The site on this mitochondrial glutaredoxin-2 from an insect (Neoptera) posed a mixed chemical problem. Its largely helical surface set tyrosine, phenylalanine and leucine side chains among acids and lysines, so a binder had to cover nonpolar groups while leaving nearby charges paired or solvated. All structures and binding outcomes described here were predicted by computation, not measured.

Target: MKLFNLITQLSLLLTIWLSTQTVGACVSAKAANYVRRMITKDRVVIFSKTYCYYSDLAKEQFNKLNVPFVAIELDEREDGRVIQSILEEMTGSSTVPRVYIDGEFIGGGTDVFKLNKSGKLKEMLHIQK

Starting nanobody: QVQLVESGGGLVQPGGSLRLSCAASGFSFSESMMTWVRQAPGKGPEWIADIFQSDSIYRDDSTKGRFTISRDNAKNTLYLQMTSLKPEDTALYYCTALAPGPVPRARSKKYRGPGTQVTVSS

The two are predicted to dock like this:
Amino acid sequence: MKLFNLITQLSLLLTIWLSTQTVGACVSAKAANYVRRMITKDRVVIFSKTYCYYSDLAKEQFNKLNVPFVAIELDEREDGRVIQSILEEMTGSSTVPRVYIDGEFIGGGTDVFKLNKSGKLKEMLHIQK
Amino acid sequence: QVQLVESGGGLVQPGGSLRLSCAASGFSFSESMMTWVRQAPGKGPEWIADIFQSDSIYRDDSTKGRFTISRDNAKNTLYLQMTSLKPEDTALYYCTALAPGPVPRARSKKYRGPGTQVTVSS
């Protein structure tokens, strides 16, 4: 009786612990798969926050070129912090915006502005003048 | 209240020059990206050039060598120096601003002026 109860309690605790580790890994893997899917699905993807000036600076560059983009607003997602951590690992910084063109990371907001100012952004997007 | 007021437009002969001004008030001009846009009759808006931070001179690729954007943060004024004007430069020229929000975590705001007409005709 005492031995069976102790083994059952330890097995339950181990099962609970393993389940929480599995759920945590699943959430991170789900967010990583989302990021990889989004940067390959749409031509221009901007990971941003709704209140970030530099995110809006980046968006404006594409608006001026009449280039559609997908904005992923991390401050409006429950998994936004997880996605931001994934982007930090992929790009070297947790800052927003993180801007992708054709699956390639091209920089933050001021990087996009400078690329457009130099004409390089149009070249990356294959836009005729 | 926010205001953007363009001036310096008018009628000019081909080959002439004009200097457009955009006087700004009611927002943080020095921290805002400023833009010149033109719109000809029956056409969509055409981005000309923008300028960010205190860098004072930039030339757009589409008007390379003819149009120069600059700003004076002390006077809250944006400029467009136009030279070698052509009939196809005839348009309404207006400035826009992308301004940071007035308080932390406030959304950015976009402002647009009413514009100044430039007509290039012999």
């Amino acid at each position: 009786m005492k031995l069976f109860n102790l083994i059952t309690q330890l097995s339950l605790l181990l099962t609970i612990w393993l389940s929480t580790q599995t759920v945590g890994a699943c959430v991170s893997a789900k967010a990583a798969n989302y990021v990889r899917r989004m940067i390959t699905k749409d031509r221009v993807v901007i990971f941003s926050k709704t209140y970030c000036y530099y995110s809006d600076l980046a968006k404006e560059q594409f608006n001026k070129l009449n280039v559609p983009f997908v904005a992923i607003e991390l401050d409006e997602r429950e998994d936004g912090r997880v996605i931001q951590s994934i982007l930090e690992e992929m790009t070297g910084s947790s800052t927003v915006p993180r801007v992708y063109i054709d699956g390639e990371f091209i920089g933050g907001g001021t990087d996009v502005f400078k690329l457009n100012k130099s004409g390089k952004l149009k070249e990356m997007l294959h836009i005729q003048k | 209240q926010v205001q953007l007021v363009e001036s310096g437009g008018g009628l000019v002969q081909p080959g002439g020059s004009l200097r457009l001004s955009c006087a700004a008030s009611g927002f943080s001009f020095s921290e805002s990206m400023m833009t010149w846009v033109r719109q000809a009759p029956g056409k969509g808006p055409e981005w000309i050039a923008d300028i960010f931070q205190s860098d004072s001179i930039y030339r757009d690729d589409s008007t390379k060598g003819r149009f120069t954007i600059s700003r004076d943060n002390a006077k809250n004024t944006l400029y467009l120096q136009m030279t070698s004007l052509k009939p196809e430069d005839t348009a309404l020229y207006y400035c826009t601003a992308l301004a940071p929000g007035p308080v932390p975590r406030a959304r950015s705001k976009k402002y647009r002026g009413p514009g100044t007409q430039v007509t290039v005709s012999s």

Residues were numbered sequentially along each chain, not by an antibody scheme. Initially, the binder's Met33 and Phe52 lay against target Leu57 and Phe113, while CDR3 reached target Tyr51, Tyr53, Asp56 and Glu60. Each variant was made by mutating the incumbent, the best binder so far.

## Variant 1

Isoleucine in place of Phe29, aspartate in place of Glu31 and arginine in place of Pro100 were predicted to be very damaging. No reliable complex emerged. Pro100 had rested against target Tyr53, where a flexible cation may have fitted poorly, although its effect was not isolated.

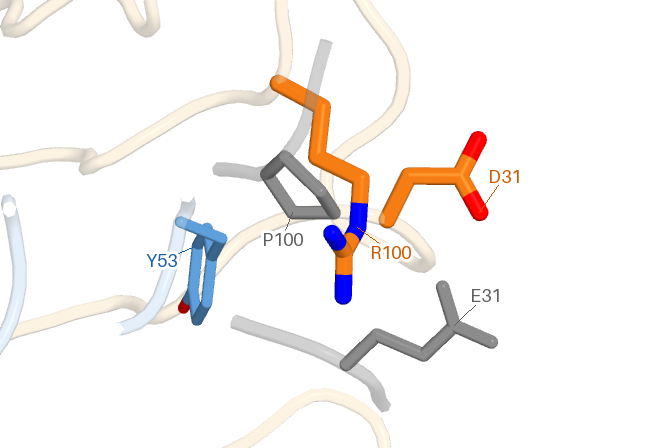
Arginine in place of Pro100 and aspartate in place of Glu31 near target Tyr53, with old side chains gray, new ones orange and target residues blue. These views use one predicted model apiece and draw its polar contacts as dashes; the text counts only contacts that most of the models share.

## Variant 2

With glycine in place of Arg105, the nanobody was far less likely to bind, by the model. This CDR3 arginine had touched and hydrogen-bonded to target Tyr51. Without it the binder had no dependable placement, suggesting that the starting interface relied on that contact.

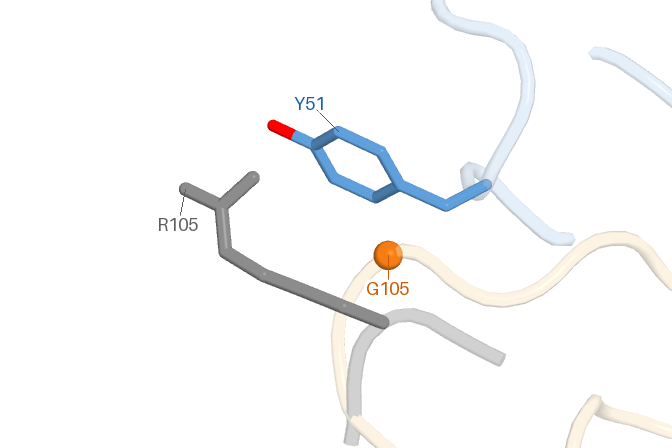
Glycine in place of Arg105, overlaid near target Tyr51.

## Variant 3

Tyrosine in place of Met33 was predicted to be highly advantageous, and this variant became the incumbent. The CDR1 position kept its backbone hydrogen bond to target Tyr53 and its contacts with Leu57, Glu60 and Phe113, and added a hydrogen bond to target Gln61. A rigid ring with a polar tip plausibly suited this boundary between nonpolar and polar surface, outweighing binder Ser108's lost packing against target Asp56.

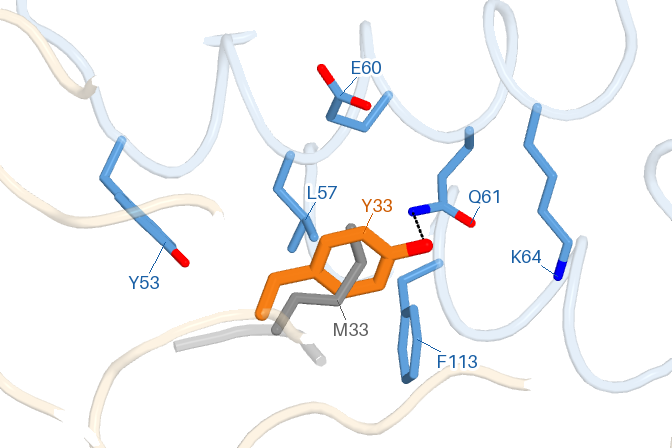
Tyrosine in place of Met33 among target Tyr53, Leu57, Glu60, Gln61 and Phe113.

## Variant 4

Asparagine in place of Asp50, glycine in place of Ser54 and serine in place of Val103 made binding more likely, by the model, and all were carried forward. Position 50 in CDR2 gave up salt bridges to target Lys64 and Lys117, while the other two had no stable contact before or after. Elsewhere, binder Glu31 and Ser56 gained backbone hydrogen bonds to target Tyr53 and Lys117, respectively. The loops may have settled more favorably, but no single mutation could be credited.

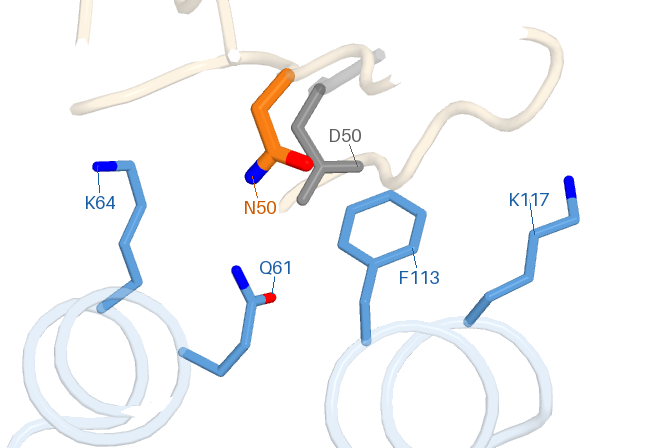
Asparagine in place of Asp50 near target Gln61, Lys64, Phe113 and Lys117.

## Variant 5

Tryptophan in place of Arg59, isoleucine in place of Pro100 and methionine in place of Pro104 were predicted to be severely damaging. The binding geometry became uncertain. Of the three, only Pro100 had made substantial contact, with target Tyr53, and removing two prolines may also have loosened CDR3.

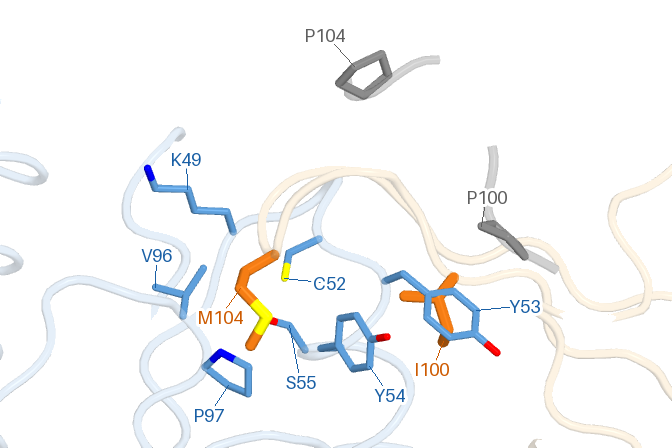
Methionine in place of Pro104 and isoleucine in place of Pro100, overlaid near target Cys52, Tyr53 and Tyr54.

## Variant 6

By the model, binding was much less likely with methionine in place of Phe52, valine in place of Ala99 and methionine in place of Ser108. No convincing arrangement was found. Phe52 in CDR2 had nestled among target Tyr53, Tyr54, Leu57 and Phe113, and Ser108 had hydrogen-bonded to target Asp56. Losing either the ring or the hydroxyl could have contributed.

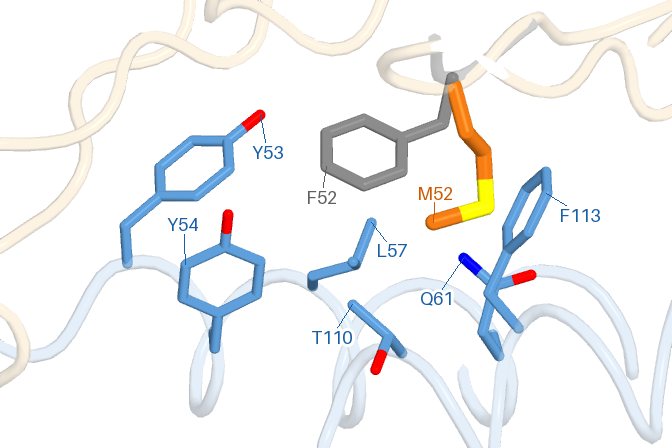
Methionine in place of Phe52, overlaid near target Tyr53, Tyr54, Leu57 and Phe113.

## Variant 7

Combining valine in place of Phe52, phenylalanine in place of Leu98 and histidine in place of Arg105 was predicted to be very damaging. The binder could not be placed reliably. Valine was probably too short to span the target's aromatic cluster, and phenylalanine may have crowded target Tyr53 and Asp56, where Leu98 had fitted.

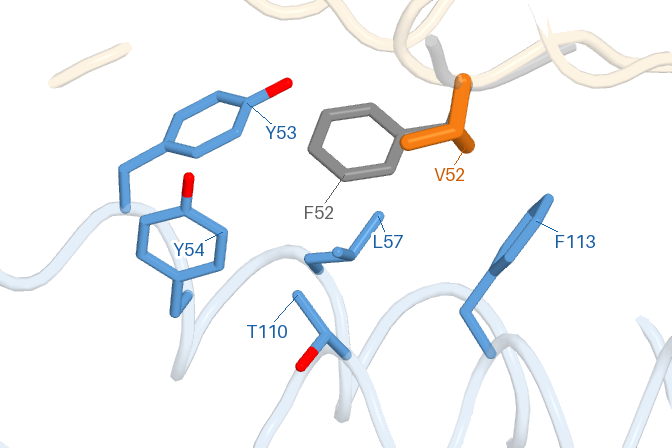
Valine in place of Phe52, overlaid near target Tyr53, Tyr54, Leu57 and Phe113.

## Variant 8

A variant with isoleucine in place of Ser32, glutamine in place of Thr35 and tryptophan in place of Phe52 was far less likely to bind, by the model. The binder moved, bringing Trp52 against target Val67, Pro68, Leu125 and Ile127, and Gln35 to the backbone of target Lys41. The larger side chains may not have fitted the original interface.

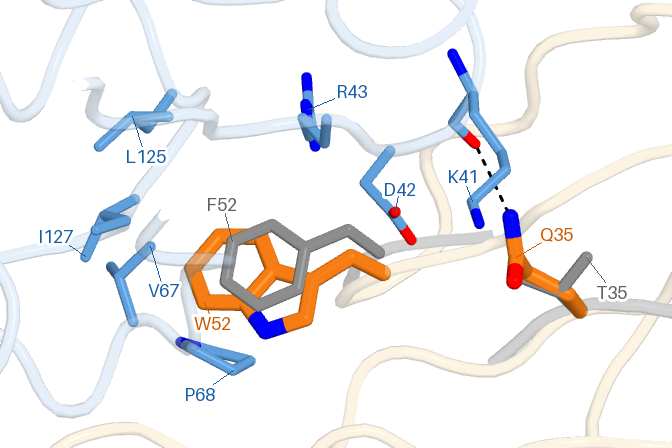
Tryptophan in place of Phe52 and glutamine in place of Thr35, overlaid near target Lys41, Val67, Pro68 and Leu125.

## Variant 9

Aspartate in place of Glu31, methionine in place of Tyr33 and asparagine in place of Gln53 were predicted to be damaging. Methionine touched the same target residues as tyrosine, but binder positions 31 and 56 lost their backbone hydrogen bonds. Given variant 3, removal of the ring was a likely contributor.

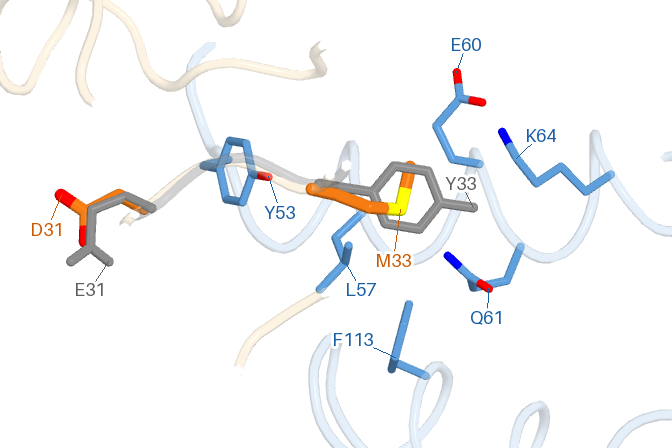
Methionine in place of Tyr33 and aspartate in place of Glu31, with target Tyr53, Leu57, Glu60 and Phe113.

## Variant 10

Leucine in place of Ile57 left the nanobody less likely to bind, by the model. This CDR2 isoleucine had lain against target Phe113, Asn116 and Lys117, whereas leucine retained only Asn116. Neighboring binder Ser56 also lost its backbone hydrogen bond to target Lys117. Because the two side chains are isomers, the position of the branch probably mattered.

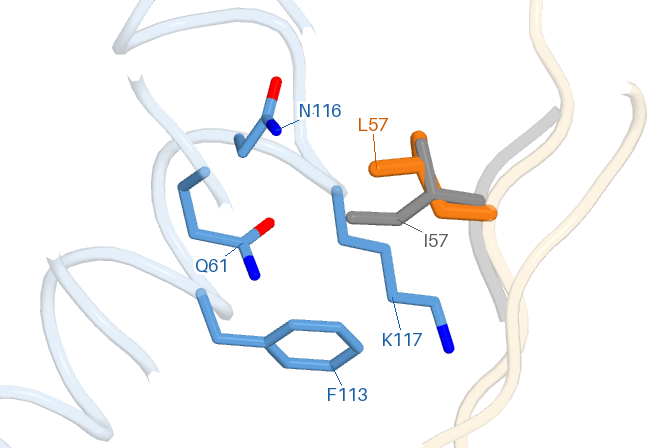
Leucine in place of Ile57 near target Phe113, Asn116 and Lys117.

## Variant 11

Together, aspartate in place of Asn50, valine in place of Ala99 and glycine in place of Arg105 were predicted to be damaging. The salt bridge to target Lys64 returned, but position 105 now only grazed target Tyr51. Unlike in variant 2, the complex survived without this arginine, perhaps because the rest of the interface gave more support.

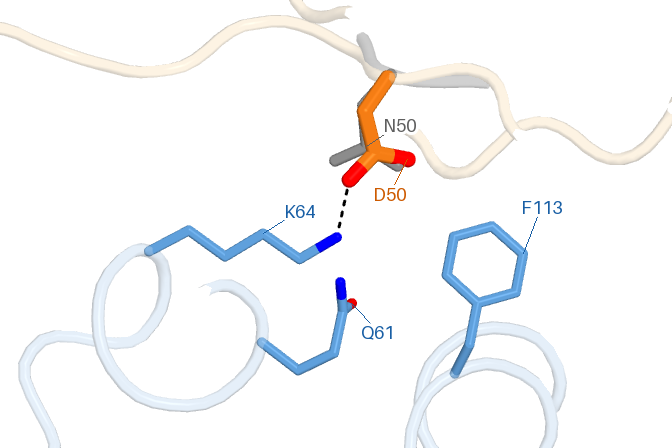
Aspartate in place of Asn50 near target Gln61, Lys64 and Phe113.

## Variant 12

On its own, aspartate in place of Glu31 was predicted to be tolerated, with essentially no change, and was not carried forward. The backbone hydrogen bond to target Tyr53 persisted, suggesting that the acid's length mattered little and that other mutations drove the losses in variants 1 and 9.

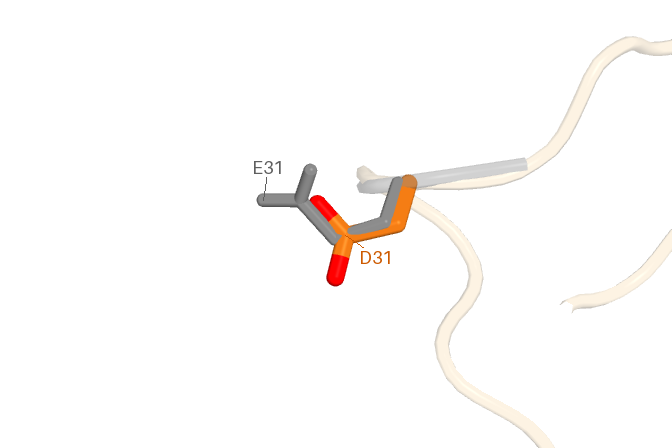
Aspartate in place of Glu31, with no target residue near enough to draw.

## Variant 13

Tyrosine in place of Glu31 made binding far less likely, by the model. The binder adopted another orientation, with position 31 against target Asn66 instead of bonded to Tyr53. Added bulk or lost charge may have been responsible, but the earlier backbone contact did not explain so large an effect.

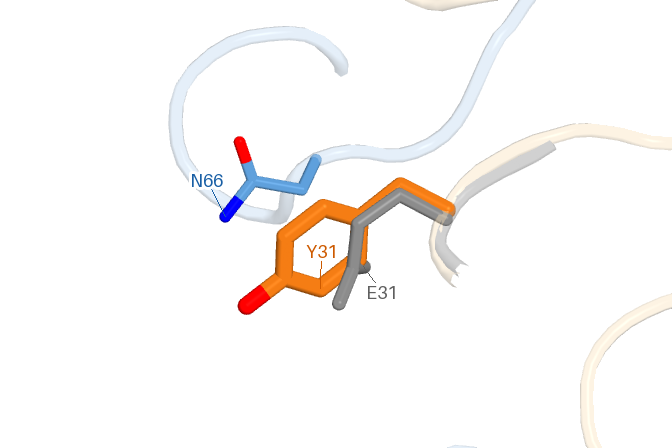
Tyrosine in place of Glu31, overlaid near target Asn66.

## Variant 14

Leucine in place of Phe52, glycine in place of Ile57 and alanine in place of Pro100 were predicted to be highly damaging. Leu52 still reached target Leu57 and Phe113 but lost Tyr53 and Tyr54, and Gly57 made no lasting contact. Since Ala100 stayed against target Tyr53, thinner CDR2 packing seemed the likelier cause.

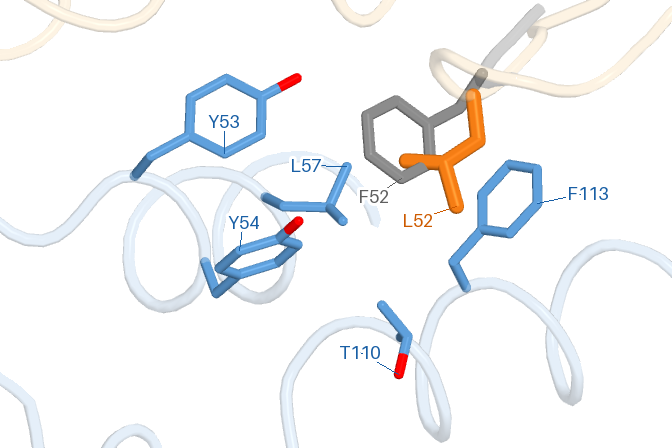
Leucine in place of Phe52 near target Tyr53, Tyr54, Leu57 and Phe113.

## Variant 15

With histidine in place of Arg107, binding was much less likely, by the model. The arginine had leaned on target Tyr51, whereas histidine met target Ala71 and Glu73 in a rearranged complex. Arginine's reach or charge may have helped to position CDR3.

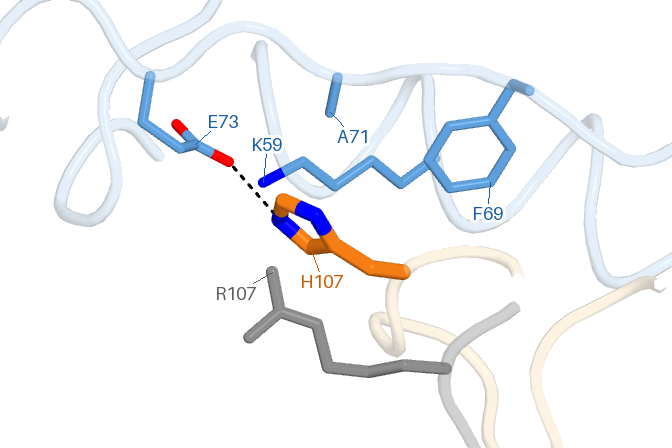
Histidine in place of Arg107, overlaid near target Ala71 and Glu73.

## What the predictions favored

The best design was variant 4, which was far more likely to bind than the starting nanobody, by the model. It carried tyrosine in place of Met33, asparagine in place of Asp50, glycine in place of Ser54 and serine in place of Val103, and its interface was predicted with confidence.

Final nanobody: QVQLVESGGGLVQPGGSLRLSCAASGFSFSESYMTWVRQAPGKGPEWIANIFQGDSIYRDDSTKGRFTISRDNAKNTLYLQMTSLKPEDTALYYCTALAPGPSPRARSKKYRGPGTQVTVSS

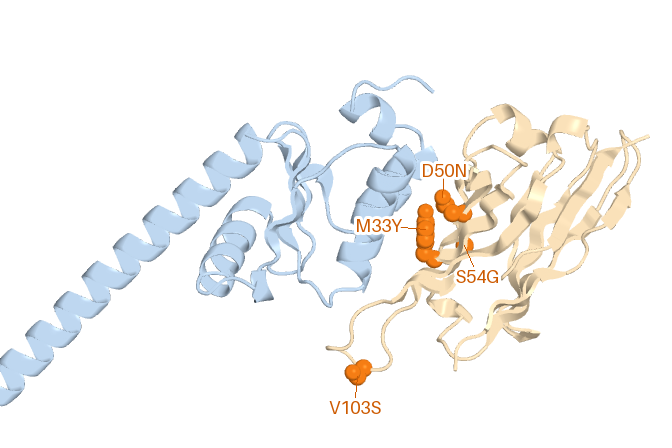
The final complex, with the target pale blue, the binder pale orange and side chains differing from the start as orange spheres.

The predictions favored a closely fitted aromatic core, with binder Tyr33 and Phe52 over target Leu57 and Phe113, and Phe52 also reaching target Tyr53 and Tyr54. Beside it, β-branched binder Ile57 covered target Phe113, Asn116 and Lys117. In CDR3, the favored design held Leu98 and Pro100 against target Tyr53, and the long side chains of Arg105 and Arg107 against target Tyr51. Binder Ser108 and Lys110 gave polar partners to target Asp56 and Glu60, while a salt bridge from binder position 50 was dispensable.

Either acid suited binder position 31, but tyrosine did not. The predictions also argued against leucine at binder position 57 and against shortening either contacting CDR3 arginine. Every variant that replaced Phe52 or Pro100 was far less likely to bind, by the model, although neither residue was ever mutated alone.